The binder, a nanobody, covered a mostly helical surface of integration host factor subunit alpha, a bacterial DNA-bending protein. Acidic and basic side chains lay there alongside small nonpolar patches. All structures and outcomes here came from a structural model, and they are plausible predictions that no experiment has checked.

Target sequence: MTKADLIEKVTEKAGFTRADAEKATNALVESIIEALKTGENITLQGFGTFKVKDRPARKARNPRTGEEINVPASKSAAFSPANTLKKF

Starting nanobody, numbered sequentially rather than by an antibody scheme: QVQLQESGGGLVQAGGSLRLSCVASGRISSDNVMVWFRQAPGKERKFVAAIGKDYARYAESVKGRFTISRDNAKNTVHLQMNSLKPEDTAVYYCHSFEYYDDEDYWGKGTQVTVSS

Backbone model:
């Protein structure tokens, strides 16, 4: 299923024109991206939580060379499904 | 490739004002999101304000005091900071991303120091 296919389903479920469904779908995706990039979680009850995970700085060893390397701290996005989507 | 350069930081007394600028070199779409973050010593980098095509958004701690604006003709974003408080002391970073691009960009930061 592509984004275009999802927009068509939004058209049907909401009774929107294609143009309005596309605007709404884009605004939703962009809002989630922006929230995560600015350090906010988003919980959609019944669906799940988009959340920011902190990855602390650490030392690791290159498995090919044996050389010690420093992995800097970073952030990443994760999705935690609601209970009904964890098993079905 | 895009490079971001912040300017306008400095030392100011509480209650004062500063205006930060961030100039982008290279091509940036008018649909990009420009963001100000700040980082106080020993603390995590925190969101301050963002400006997209048709909106601006602010952290609660700066609403009513800070104003983000952009000049697309000059590839510049500004942060007008009024009613400054000692708690606003930080390095301020400019950040740029586009929703559908895998690359994002950071400036090197500009120091703001607010004395009591």
């Amino acid at each position: 299923m592509t984004k275009a296919d999802l927009i068509e389903k939004v058209t049907e479920k909401a009774g929107f024109t294609r143009a309005d469904a596309e605007k709404a779908t884009n605004a939703l995706v962009e809002s989630i991206i922006e929230a995560l990039k600015t350090g906010e979680n988003i919980t959609l009850q019944g669906f799940g939580t988009f959340k920011v995970k902190d990855r602390p700085a650490r030392k690791a060893r290159n498995p090919r060379t044996g050389e010690e390397i420093n992995v800097p701290a970073s952030k990443s996005a994760a999705f935690s499904p609601a209970n009904t989507l964890k098993k079905f | 490739q895009v490079q971001l350069q912040e300017s306008g930081g400095g030392l100011v007394q509480a209650g004062g004002s500063l205006r930060l600028s961030c100039v982008a070199s290279g091509r940036i779409s008018s649909d990009n999101v420009m963001v100000w973050f700040r980082q106080a010593p020993g603390k995590e980098r925190k969101f301050v304000a963002a400006i997209g095509k048709d909106y601006a958004r602010y952290a609660e701690s700066v609403k009513g005091r800070f104003t983000i604006s952009r000049d697309n003709a000059k590839n510049t974003v500004h942060l007008q900071m009024n009613s400054l408080k000692p708690e606003d002391t930080a390095v301020y970073y400019c950040h740029s991303f586009e929703y559908y691009d895998d690359e994002d960009y950071w400036g090197k930061g500009t120091q703001v120091t607010v004395s009591s």

At the start, the binder's CDR3 lay along a target helix, with Tyr99 against Glu30 and Ile33, Tyr100 against Glu30, and Phe97 and Asp104 at Lys37. From CDR2, Tyr55 met the target's Glu34, and Arg57 reached Glu34, Thr38 and Glu40. Each mutant was compared with the working design, the best one up to that point.

G52S/D101G, in CDR2 and CDR3, scored above the starting design. The new Ser52 only grazed the target's Glu34, and position 101 had no steady contact before or after. The binder's Tyr55 lost its hydrogen bond and packing with Glu34, while Phe97 gained contact there. Removing an aspartate may have suited this acidic helix, but neither change was tested alone. Both entered the working design.

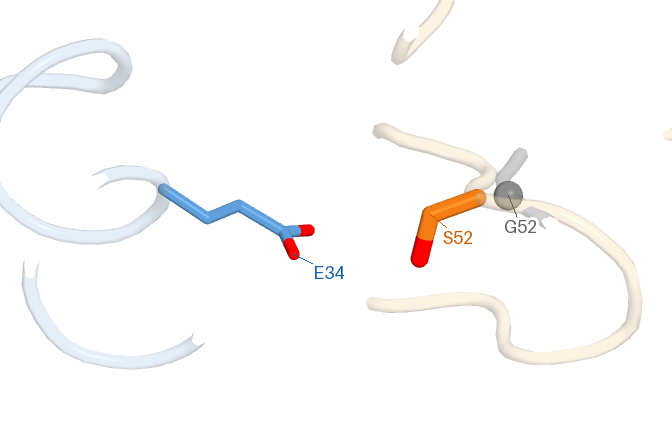
G52S near the target's Glu34, with the old side chain in gray, the new one in orange and target residues in blue. Only one of the repeated predictions is pictured each time, with dashes for its possible hydrogen bonds; the text counts only contacts that most of the models share.

R57Y was predicted to diminish binding sharply. In CDR2, Arg57 had formed salt bridges with the target's Glu34 and Glu40 and a hydrogen bond with Thr38. The mutant could not be placed reliably, probably because a neutral tyrosine cannot pair with two carboxylates as arginine does.

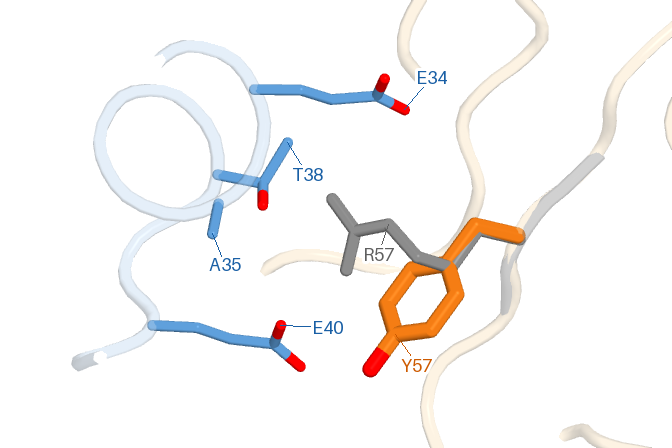
R57Y laid onto the earlier pose, with the target's Glu34, Ala35, Thr38 and Glu40.

The calculation strongly disfavored F97N. The binder's Phe97 had rested against the target's Glu34 and Lys37, whose side chains offer nonpolar stems beneath their charged tips. A small, polar asparagine would cover these poorly, which may explain why no dependable pose emerged.

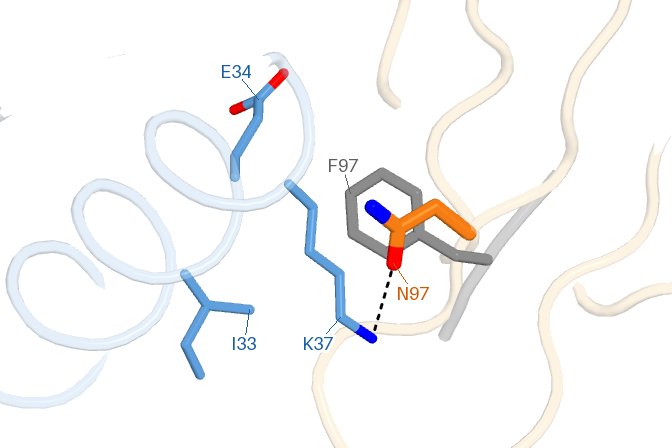
F97N with the target's Ile33, Glu34 and Lys37.

Y99W/Y100W was less likely to bind, by the model. In the working design, Tyr99 lay against the target's Glu30 and Ile33 and hydrogen-bonded to Glu34, while Tyr100 both touched and hydrogen-bonded to Glu30. The tryptophans kept aromatic character, yet their placement was uncertain. One or both may have been too bulky.

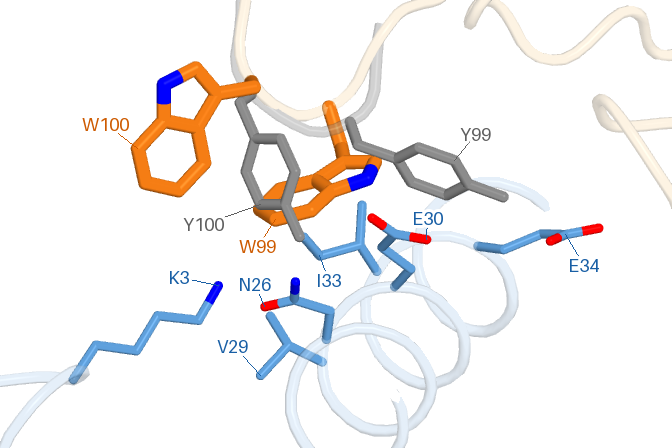
Y99W/Y100W laid onto the earlier pose, with target residues including Glu30, Ile33 and Glu34.

For F97Q/Y100D, predicted binding was much weaker, and the model settled on no clear arrangement. The mutant gave up the ring against the target's Glu34 and Lys37 as well as the one at Glu30, where it introduced a like charge. Either change could have been responsible.

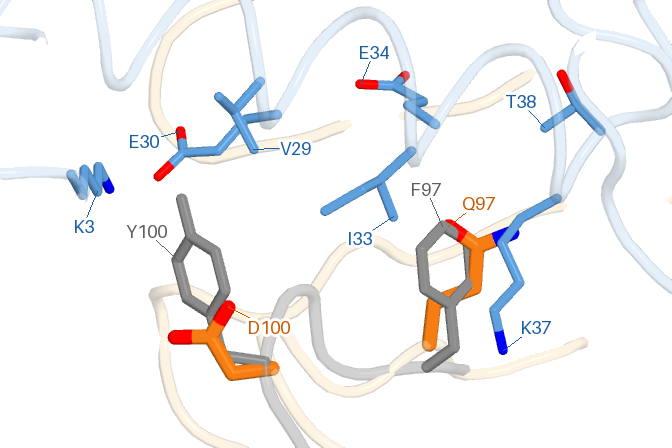
F97Q/Y100D laid onto the earlier pose, with target residues including Glu30, Glu34 and Lys37.

Y100A scored below the working design and left the pose in doubt. Alanine could supply neither the tyrosine's hydrogen bond to the target's Glu30 nor its broad contact with that residue. This single change suggested that Tyr100 contributed, without separating the ring from its hydroxyl.

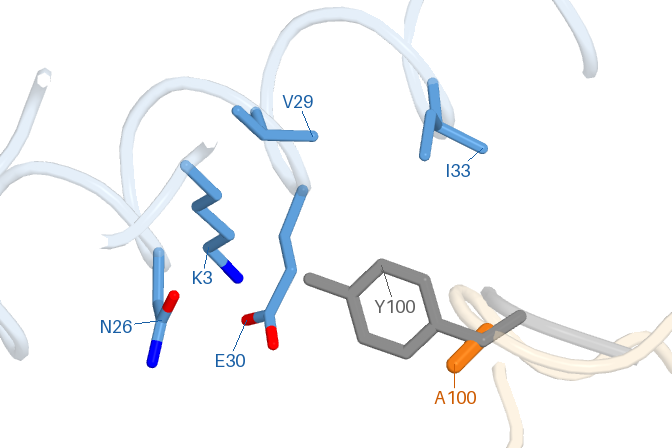
Y100A with the target's Lys3, Asn26, Val29, Glu30 and Ile33.

With F97D, the nanobody was far less likely to bind, by the model, and had no reliable placement. An aspartate might in principle pair with the target's Lys37, but it would also sit near Glu34 and forfeit the phenylalanine's cover of both.

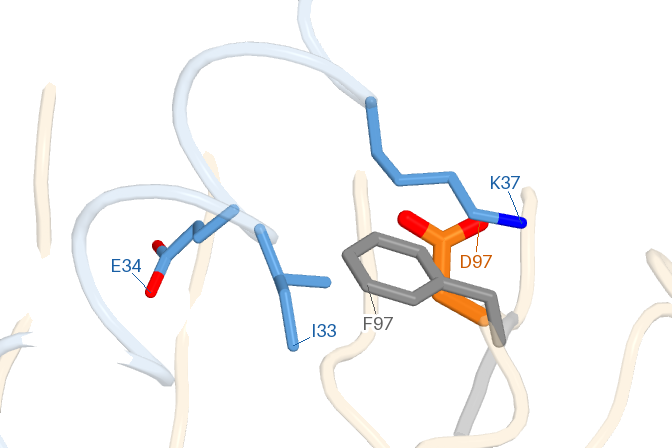
F97D laid onto the earlier pose, with the target's Ile33, Glu34 and Lys37.

F97S/Y99D was heavily disfavored by the calculation. It replaced two CDR3 rings, which together had spanned the target's Glu30, Ile33, Glu34 and Lys37, with short polar groups. No trustworthy complex resulted, presumably because so much nonpolar contact had gone.

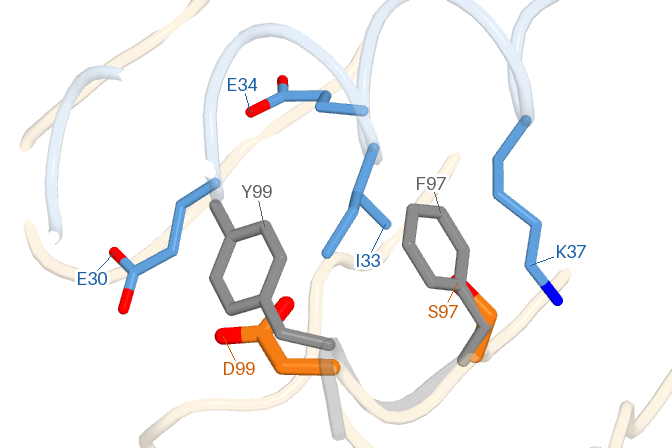
F97S/Y99D laid onto the earlier pose, with the target's Glu30, Ile33, Glu34 and Lys37.

R57S/Y99K was predicted to diminish binding greatly. Serine removed the charge that had paired with the target's Glu34 and Glu40, and lysine replaced the ring over Glu30 and Ile33. A lysine might seem suited to the nearby glutamates, but with the pose unresolved and Arg57 also gone, its own effect could not be read.

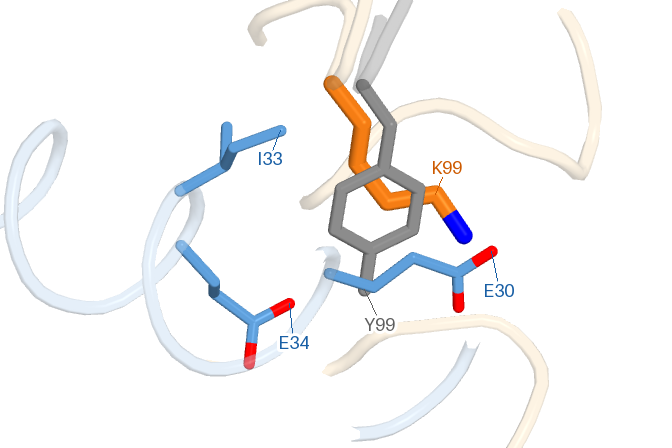
Y99K with the target's Glu30, Ile33 and Glu34.

Y99E scored far below the working design, with no convincing pose. It put a carboxylate where the tyrosine had lain between the target's Glu30 and Glu34. Repulsion from these and poorer cover of Ile33 were both likely costs.

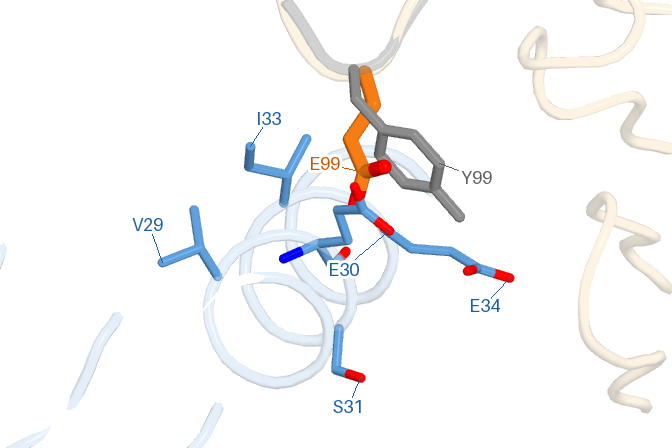
Y99E laid onto the earlier pose, with target residues including Glu30, Ile33 and Glu34.

Predicted binding was much weaker for Y99D/Y100D. Both tyrosines had touched the target's Glu30, and each had made a hydrogen bond to a glutamate. The model could not position the mutant with any certainty, consistent with a pair of acids facing an acidic helix.

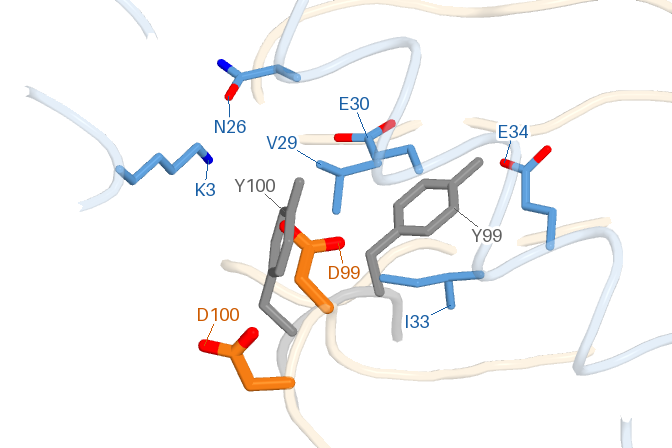
Y99D/Y100D with target residues including Glu30, Ile33 and Glu34.

Y99F scored about level with the working design. Phenylalanine lost the hydrogen bond to the target's Glu34 but nestled against Glu30, Ile33 and Glu34. The hydroxyl therefore seemed dispensable, and nonpolar contact the more important feature. The working design kept Tyr99.

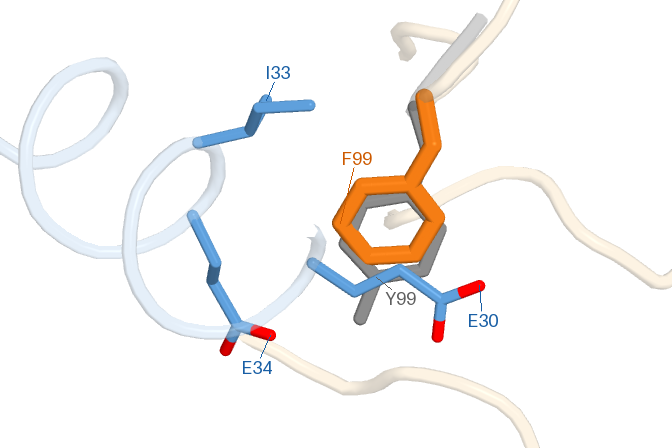
Y99F with the target's Glu30, Ile33 and Glu34.

D104H, in CDR3, was predicted to boost binding. Asp104 had formed a salt bridge with the target's Lys37 in the starting design, but by now it only brushed that residue, and histidine made no steady contact. Elsewhere, the binder's Phe97 gained contact with the target's Thr38, and Glu98 formed a backbone hydrogen bond with Lys37. The benefit may thus have come indirectly, from a resettled loop or reduced negative charge. His104 was carried forward.

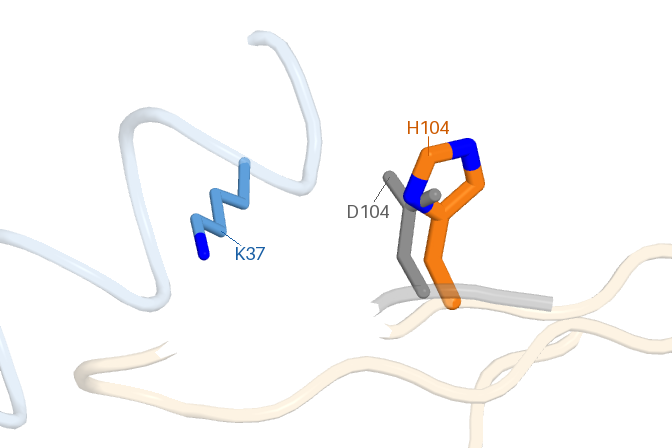
D104H with the target's Lys37.

The calculation favored D54Y/Y55G, in the binder's CDR2. Neither Asp54 nor Tyr55 had been in steady contact with the target in the working design. The new Tyr54 lay against the target's Ala27 and Glu30 and hydrogen-bonded to Glu30, which also gained a salt bridge from the binder's Lys53. Gly55 made no contact, though its flexibility may have helped the loop turn toward the helix. The two changes could not be credited separately, and both joined the working design.

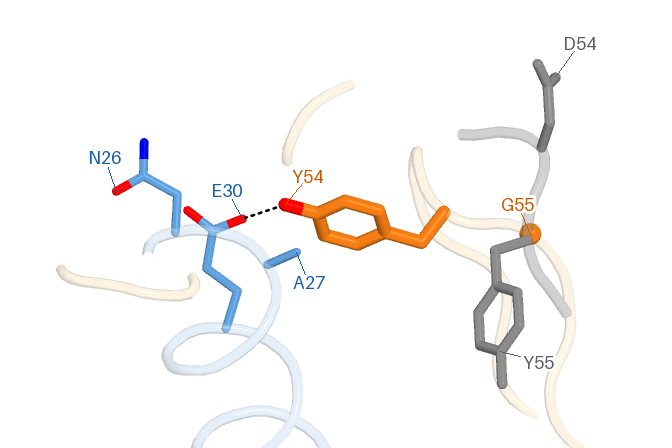
D54Y/Y55G, with the old binder laid onto the new pose, beside the target's Asn26, Ala27 and Glu30.

S52D/F97R scored far below the working design. Ser52 had just reached the target's Glu34, and aspartate now put a like charge beside it. Arg97 kept contact with the target's Lys37 but lost the phenylalanine's contacts with Glu34 and Thr38. The binder's Tyr99 also exchanged its hydrogen bond to Glu34 for a backbone one with Lys37. Repulsion and lost packing may both have contributed.

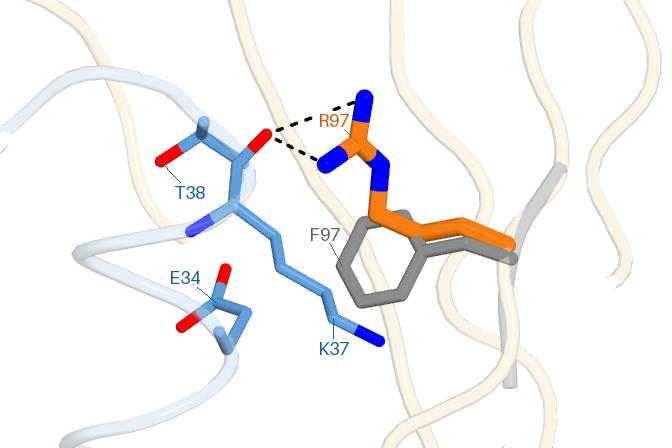
F97R with the target's Glu34, Lys37 and Thr38.

R57Y/Y99I was less likely to bind, by the model. Tyr57 leaned on the target's Glu34 and hydrogen-bonded to its backbone, but the arginine's two salt bridges and its bond to Thr38 were gone. Ile99 preserved contact with Glu30 and Ile33 and made a backbone hydrogen bond with Lys37, while losing the bond to Glu34. The earlier R57Y result pointed to the missing arginine as a likely cost, although Y99I was never tested alone. Neither change was kept.

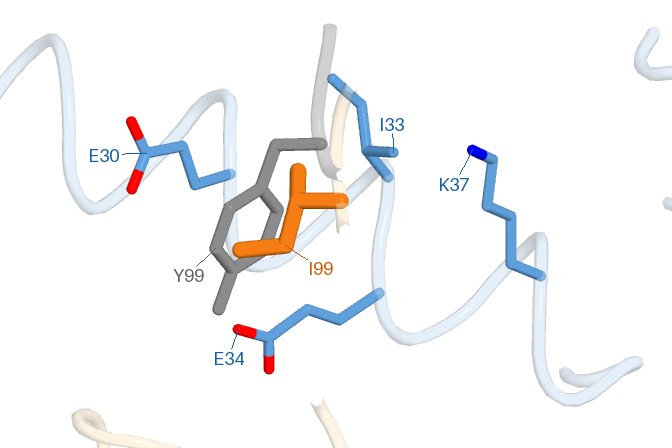
Y99I with the target's Glu30, Ile33, Glu34 and Lys37.

The best design overall carried G52S/D54Y/Y55G/D101G/D104H. Its predicted binding was much stronger than that of the starting nanobody, with moderate confidence in the modelled interface.

Final sequence: QVQLQESGGGLVQAGGSLRLSCVASGRISSDNVMVWFRQAPGKERKFVAAISKYGARYAESVKGRFTISRDNAKNTVHLQMNSLKPEDTAVYYCHSFEYYGDEHYWGKGTQVTVSS

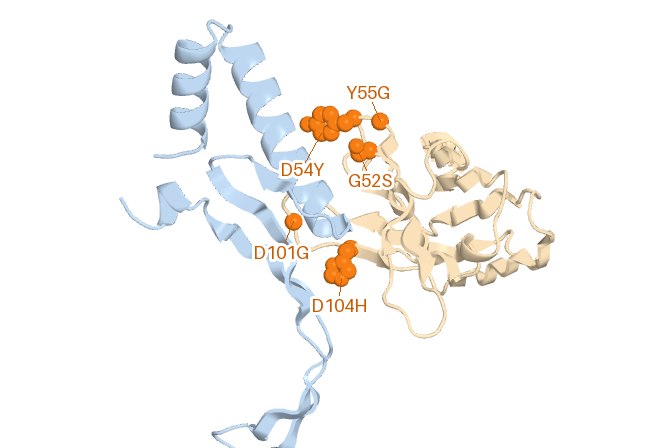
The final complex, with the target in pale blue, the binder in pale orange and side chains that differ from the start as orange spheres.

Taken together, the predictions favored a binder that covered the target helix from Ala27 to Thr38 with nonpolar side chains and met its glutamates with positive charges or hydrogen-bond donors. In CDR3, that meant phenylalanine at 97 over the target's Glu34, Lys37 and Thr38, tyrosine or phenylalanine at 99 over Glu30 and Ile33, and tyrosine at 100 beside Glu30. In CDR2, it meant arginine at 57 between the target's Glu34 and Glu40, with Lys53 and Tyr54 engaging Glu30 in the best design. The binder's Val33 added contact with Glu34, and its Val35, Phe37 and Phe47 gathered around Thr38, though none of these was varied.

The calculation disfavored polar or charged replacements at 97, loss of Arg57, alanine at 100, paired tryptophans at 99 and 100, and every mutant that placed a new acid near the target's Glu30 or Glu34. Each favored mutant removed an aspartate that made little or no contact, which suggested keeping spare negative charge away from this surface.